A tyrosine on a surface loop offered a broad aromatic face at this site on the target, an MmcQ/YjbR family DNA-binding protein from Pseudomonadota. The binder was a helical miniprotein of 89 residues. All structures and binding outcomes here were computational estimates, and none was measured.

Target sequence: MTPKQVEAAALALPGAALSIQWGDDRVYKVGGKMFAAMGAGKAPALSFKVGEVAFEMLIEREGVIPAPYLARAKWVQLTTLKAMDAVEIRERLGEAHRLVVEKLPKKLRPA

Starting binder: MSVEEKIKAIEAFLEILKEILEIEDFEEFVKDLKELIEEAKEFAEEIGEEELYKKFEALAKNYNDEDDPADVIHDLVGMLKYMLRKLRQ

Folding the sequences together gives this model.
């Protein structure tokens, strides 16, 4: 996937919003909480929240690392968007979104 | 403090944060985050960056220890990296 396609997939999720933070980080939020983030440039890294089991499995894959500073929060980082195919990236963005939504106060959850 | 000295200080602080944020148990991690934000406020004051201090002060007031800390960590690290980028220009 291209960075533009990744962003479109993230923002298509219910209640997803873009927040551009700290210069040029593209942060994808639901209910005010981040579920994924992408750096700037032509070949950005992509970070997203995962489950505890998925975390341990994914960091064994080439091009997938514990997200810097966020490993204990169970975030992973794709060092290149080529580390996963488009189907899996869409599934992981959806899972990240679901993990964040289920912890939101009921009134902040998307319809 | 000179620009070069501020850059080195911020780089050193980010390395300390990376080490702390990788090592500890989740419940201690949440407690340590609150203390880390206070340390970041003191750090901003020591290097003379009032704008950074005010941002960390707001972060400390808004920190909620019942939630996933990812947003707080992203903001803490992001504020430091943003200041580093500005100083290098």
């Amino acid at each position: 996937m291209t960075p533009k396609q990744v962003e479109a997939a993230a923002l298509a999720l219910p209640g997803a919003a873009l927040s551009i933070q700290w210069g040029d980080d593209r942060v994808y939020k639901v209910g005010g909480k981040m579920f994924a983030a992408m750096g700037a440039g032509k070949a950005p890294a992509l970070s997203f929240k995962v489950g505890e089991v998925a975390f341990e499995m994914l960091i064994e894959r080439e091009g997938v690392i514990p997200a810097p500073y966020l490993a204990r929060a169970k975030w992973v980082q794709l060092t290149t968007l080529k580390a996963m195919d488009a189907v899996e990236i869409r599934e992981r963005l959806g899972e990240a979104h679901r993990l964040v939504v289920e912890k939101l106060p009921k009134k902040l959850r998307p319809a | 403090m000179s620009v070069e000295e501020k850059i080195k200080a911020i780089e050193a602080f980010l390395e300390i944060l990376k080490e702390i944020l990788e090592i500890e148990d989740f419940e201690e991690f949440v407690k340590d985050l609150k203390e880390l934000i206070e340390e970041a406020k003191e750090f901003a004051e020591e290097i003379g960056e009032e704008e950074l201090y005010k941002k960390f002060e707001a972060l400390a007031k808004n920190y909620n220890d019942e939630d996933d800390p990812a947003d707080v960590i992203h903001d803490l690290v992001g504020m430091l990296k943003y200041m580093l980028r500005k100083l290098r220009q």

That tyrosine, target Tyr69, lay against binder helices 1 and 4, and helix 4 also reached target Trp22 and Met34. Each round made substitutions in the parent, meaning the best binder so far, and was compared with it.

## Round 1: Phe29 and Asp68

Phe29 to Tyr, in helix 2, came with Asp68 to Gly, in a loop. Phe29 had rested on target Arg72, and Asp68 had formed a salt bridge with target Lys49. Predicted affinity decreased sharply, and the parent stayed. No reliable bound arrangement emerged. The added hydroxyl, the lost charge or a looser loop could each have contributed.

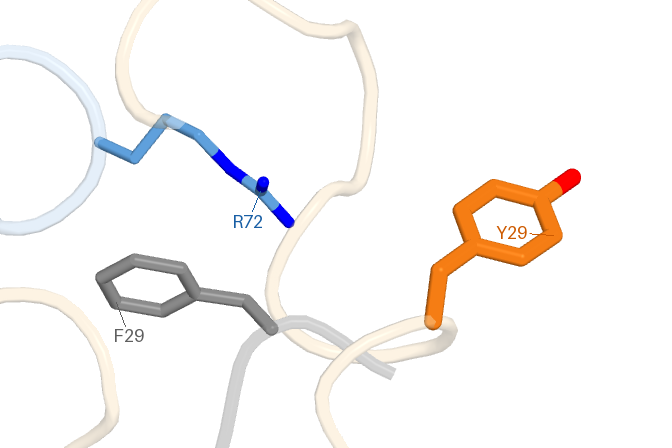
Phe29 to Tyr near target Arg72, overlaid on the parent's pose, with the old side chain gray, the new one orange and target residues blue. In every panel, a dashed line is a polar contact in that particular model; a bond that most other predictions lack is treated as absent in the text.

## Round 2: Leu17 and Ile73

Leu17 to Met, in helix 1, accompanied Ile73 to Leu, in helix 4. Leu17 had grazed target Tyr69, while Ile73 had sat against target Tyr69 and Leu70. The pair was predicted to be very harmful and was dropped. The complex could not be modelled confidently. Both substitutions preserved hydrophobicity, so side-chain shape may have mattered at either position.

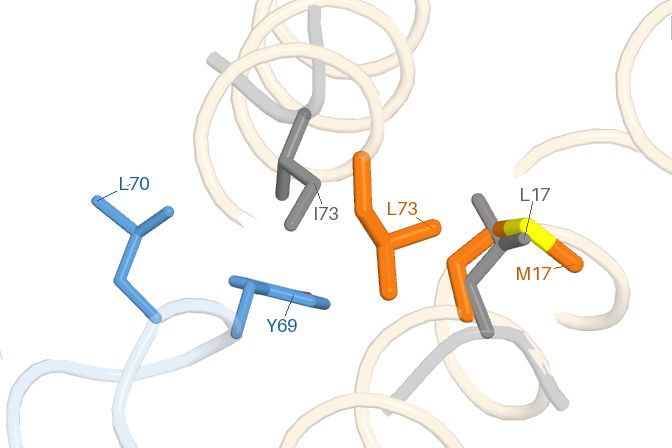
Ile73 to Leu and Leu17 to Met, overlaid on the parent's pose, with target Tyr69 and Leu70.

## Round 3: Phe26 and Met83

Phe26 to Ser changed a helix 2 residue that brushed target Arg72, and Met83 to Leu changed a helix 4 residue without lasting target contact. Together they were predicted to boost binding, and both entered the parent. Ser26 still brushed the arginine and Leu83 stayed off the interface, so the contacts did not explain the gain.

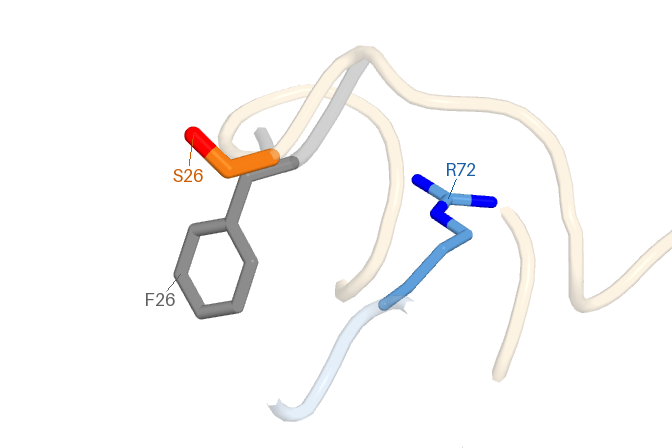
Phe26 to Ser beside target Arg72.

## Round 4: Lys8 and Ala70

Lys8 to Arg, off the interface in helix 1, was paired with Ala70 to Pro in helix 4. The alanine had touched target Met34 and Trp75. Predicted affinity increased, and both substitutions were carried forward.

Pro70 kept those contacts, and Arg8 made no steady ones. Binder Leu21 and Lys31 gained backbone hydrogen bonds with target Arg72, and binder Glu22 met target Ala71, while salt bridges to target Lys33 and Lys49 disappeared. Proline often suits a helix's first turn and may have steadied this one, although its effect was not isolated.

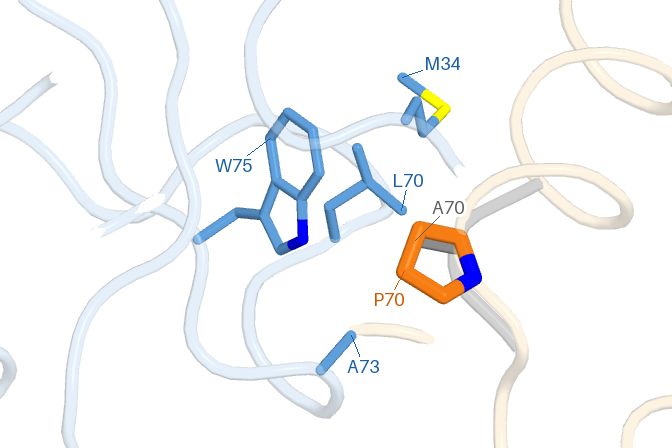
Ala70 to Pro among target Met34, Leu70, Ala73 and Trp75.

## Round 5: Lys31 and Asp75

This round combined Lys31 to Glu, in helix 2, with Asp75 to Leu, in helix 4. Lys31 had shared a backbone hydrogen bond with target Arg72, and Asp75 had both leaned on and hydrogen-bonded to target Trp22. The combination was predicted to diminish binding greatly and was discarded. The variant had no dependable placement on the target. Leucine's side chain cannot hydrogen-bond, but the charge reversal might also have hurt.

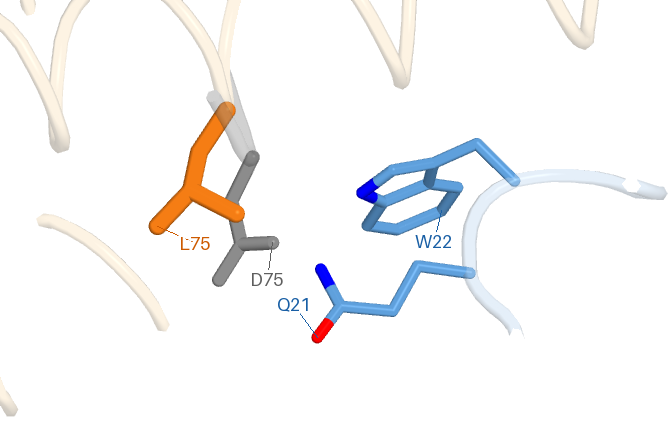
Asp75 to Leu, overlaid on the parent's pose, with target Gln21 and Trp22.

## Round 6: Asp75

Asp75 to Lys, made alone, replaced the same partner of target Trp22. Predicted affinity fell steeply, leaving the parent in place. No trustworthy complex was available to inspect. Aspartate can accept a hydrogen bond from tryptophan's ring NH, whereas lysine's side chain cannot, a plausible reason for the loss.

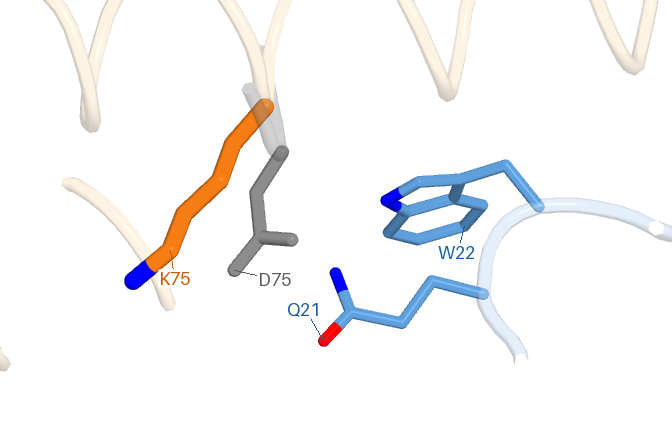
Asp75 to Lys, overlaid on the parent's pose, with target Gln21 and Trp22.

## Round 7: Leu52

Leu52 to Phe enlarged a helix 3 residue that had no persistent target contact. The substitution was predicted to be helpful and joined the parent.

Phe52 also stayed off the interface, yet contacts shifted elsewhere. Binder Phe29 settled against target Arg72, whose backbone hydrogen bonding moved from binder Ile20 to Ile23 and changed form at binder Leu21. Binder Glu22 left target Ala71. The larger ring may have adjusted how the binder's helices fitted together.

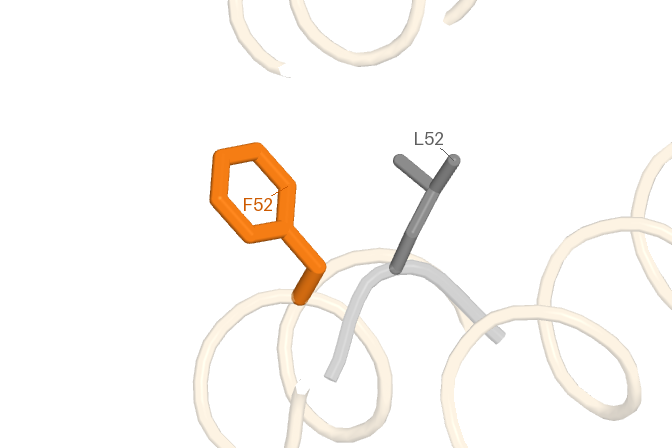
Leu52 to Phe, with no target residue near enough to draw.

## Round 8: Ile73

Ile73 to Val shortened the side chain lying against target Tyr69 and Leu70. Predicted affinity was essentially unchanged, and the parent kept isoleucine. Valine retained both contacts. Unlike the leucine of round 2, it branches next to the backbone as isoleucine does, which may have preserved the fit.

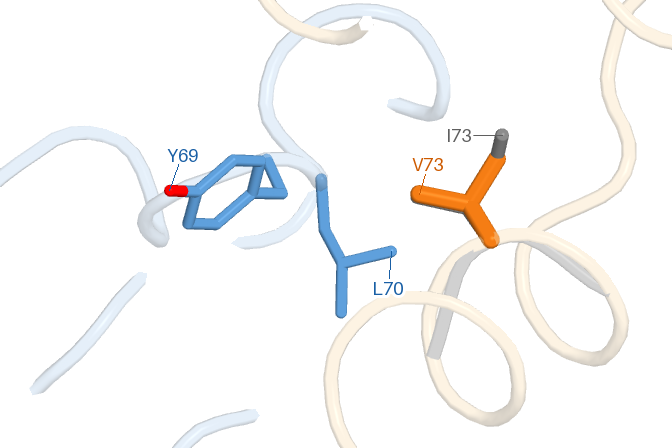
Ile73 to Val against target Tyr69 and Leu70.

## Round 9: Ser2

Ser2 to Gly altered a loop residue near the binder's amino terminus, outside the interface. It was predicted to be harmless but was not adopted. Glycine found no stable target partner either, consistent with a position of little consequence.

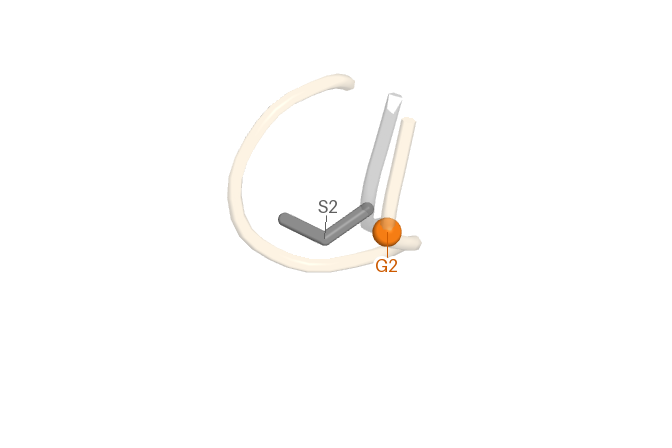
Ser2 to Gly, with no target residue in drawing range.

## Round 10: Asp68 and Ile73

Asp68 to Gly was combined with Ile73 to Val. In this parent, Asp68 touched target Ala73, and Ile73 touched target Tyr69 and Leu70. Predicted affinity decreased, so neither was kept.

Val73 held its contacts, but Gly68 lost its own. Also lost were salt bridges from binder Glu66 and Asp71 to target Lys33 and Lys29, respectively, and binder Asp67's backbone hydrogen bond with target Arg72. Since valine alone had been neutral, glycine was the likelier cause, perhaps by loosening the loop.

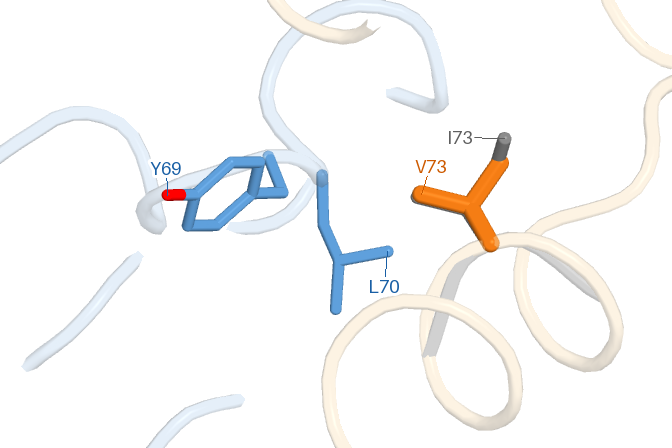
Ile73 to Val with target Tyr69 and Leu70.

## Round 11: Leu21 and Asp68

Leu21 to Trp, in helix 1, came with Asp68 to Tyr. Leu21 had pressed on target Tyr69 and made a backbone hydrogen bond with target Arg72, while Asp68 had touched target Ala73. The pair was predicted to diminish binding severely and was set aside.

Trp21 lay against target Ala71 and Arg72 instead of Tyr69. Tyr68 made no steady contact, and binder Asp67 lost its bond with target Arg72. Either ring may have been too bulky for its position.

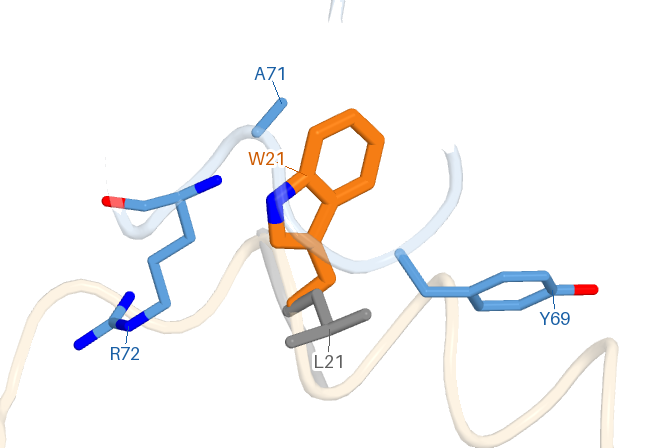
Leu21 to Trp near target Tyr69, Ala71 and Arg72.

## Round 12: Ser2 and Glu45

Ser2 to Gly returned alongside Glu45 to Lys, in helix 2. Neither original residue had consistently touched the target. The substitutions were predicted to be neutral, and the parent stood. Both new residues remained off the interface, which probably explained why even a charge reversal was tolerated.

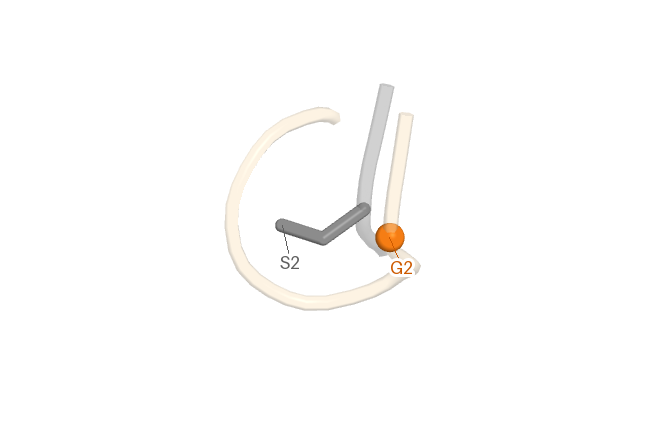
Ser2 to Gly, with no target residue close enough to show.

## Round 13: Glu38 and Asp68

Glu38 to Leu, off the interface in helix 2, accompanied Asp68 to Gly, at the contact with target Ala73. A large decrease in predicted affinity followed, and both were dropped.

Neither new residue engaged the target, and binder Glu66 and Asp67 again lost their links to target Lys33 and Arg72. The decrease exceeded that of round 10, so Leu38 may have added a cost that the contacts did not reveal.

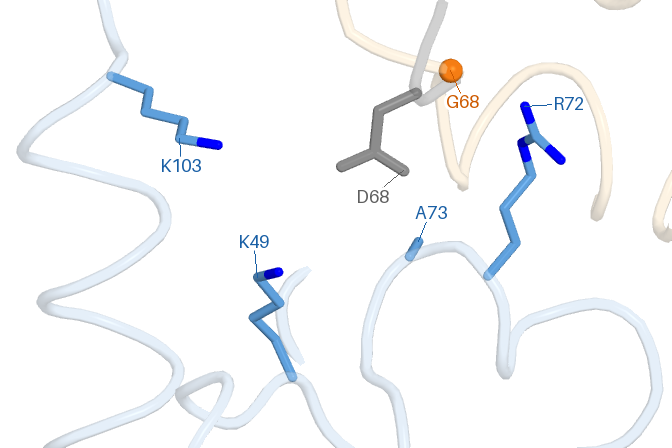
Asp68 to Gly with target Lys49, Arg72, Ala73 and Lys103.

## Round 14: Lys55 and Asp68

Lys55 to Glu, in helix 3, was paired with Asp68 to Gly. The original residues had touched target Trp22 and Ala73, respectively. This variant was predicted to be harmful to binding and did not replace the parent.

Glu55 still met the tryptophan, and binder His74 gained a hydrogen bond to target Asp25. However, Gly68 lost contact, the Glu66 and Asp67 links broke again, and binder Leu14 left target Tyr69. The recurring pattern suggested that aspartate helped organize the loop.

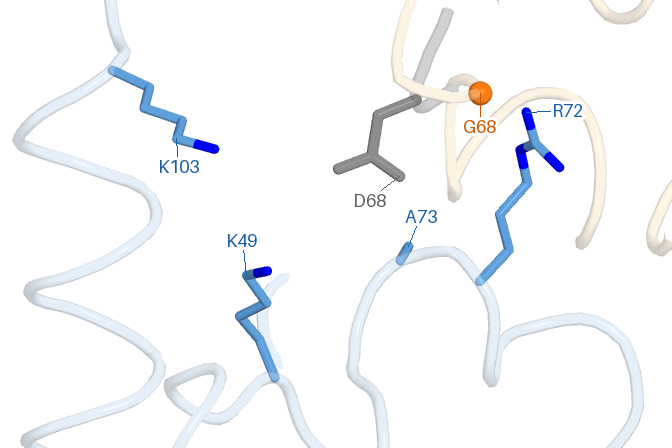
Asp68 to Gly near target Lys49, Arg72, Ala73 and Lys103.

## Round 15: Asp75 again

Asp75 to Lys was repeated in the current parent, where the aspartate hydrogen-bonded to target Gln21 and Trp22. Predicted affinity decreased sharply, and aspartate was retained.

Lys75 touched target Gln21 but made neither hydrogen bond, and its positive charge sat near target Lys29. Binder Glu66 and Asp71 lost contacts with target Lys33, as did binder Asp67 with target Arg72. Charge repulsion probably compounded the missing hydrogen bonds.

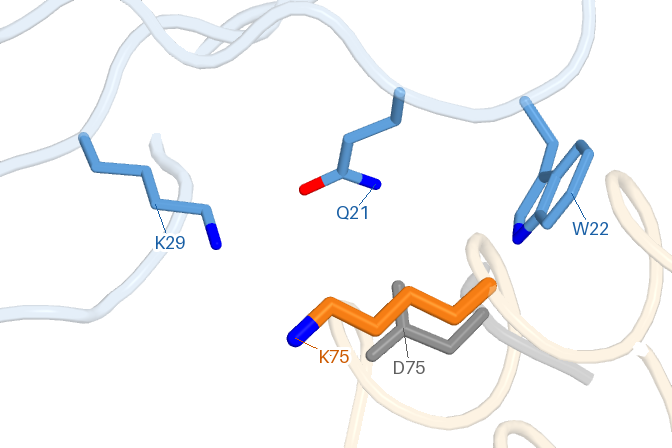
Asp75 to Lys with target Gln21, Trp22 and Lys29.

## Round 16: Glu24

Glu24 to Pro changed a residue in the loop after helix 1 that only skimmed target Arg72. It was predicted to be very harmful and was not kept.

Pro24 skimmed the arginine too, but binder Leu21 lost its backbone hydrogen bond there. Binder Leu14 and Glu66 parted from target Tyr69 and Lys33, though binder His74 gained contact with target Asp25. Proline restricts the backbone and lacks an amide hydrogen, so it may have distorted this loop.

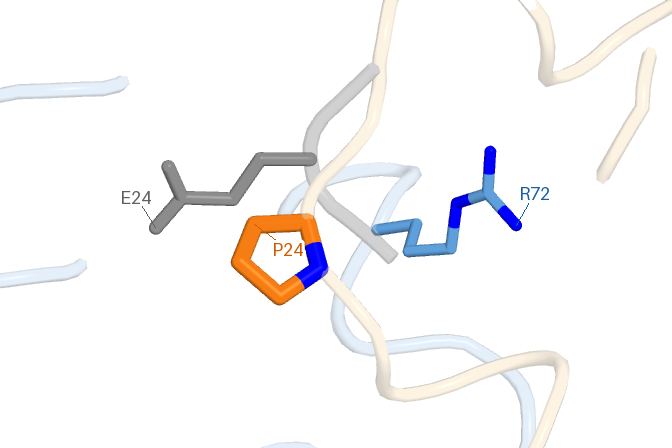
Glu24 to Pro beside target Arg72, with the parent overlaid on the new pose.

## What this target favored

The best design was the parent established in round 7, carrying Lys8 to Arg, Phe26 to Ser, Leu52 to Phe, Ala70 to Pro and Met83 to Leu. Its predicted binding was far better than the starting binder's, and its interface was modelled with confidence.

Final binder: MSVEEKIRAIEAFLEILKEILEIEDSEEFVKDLKELIEEAKEFAEEIGEEEFYKKFEALAKNYNDEDDPPDVIHDLVGMLKYLLRKLRQ

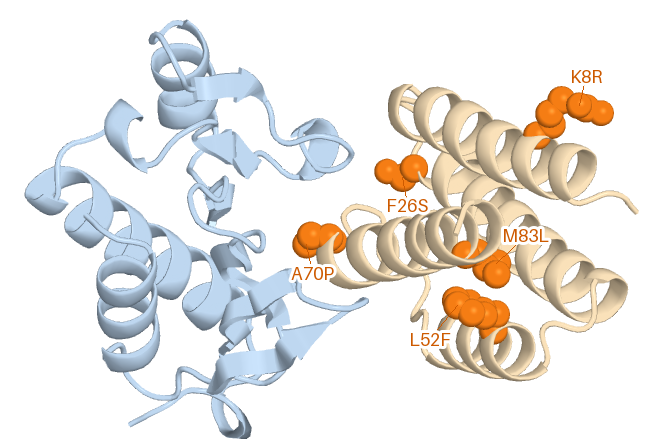
The whole final complex, with the target pale blue, the binder pale orange and side chains that differ from the start as orange spheres.

The predictions favored a nonpolar cradle for target Tyr69, built from binder Leu14, Leu17, Leu21, Ile73, Val77 and the long side chain of Lys18, with valine also tolerated at position 73. Target Trp22 was flanked by binder Lys55, Met79 and Tyr82. Target Arg72 met binder Phe29 and shared backbone hydrogen bonds with binder Leu21, Ile23 and Asp67.

Acidic side chains suited the site's polar, lysine-bearing side. Binder Asp75, bonded to target Gln21 and Trp22, had the clearest support, followed by Asp68 in the loop before Pro70. Binder Glu66 and Asp71 paired with target lysines, and binder Asp71 and His74 covered target Met34, although these positions were never varied.

The predictions argued against lysine at binder position 75, proline at 24 and probably glycine at 68. Leucine at 73 or 75, tryptophan at 21 and tyrosine at 68 were also suspect, but appeared only alongside other substitutions.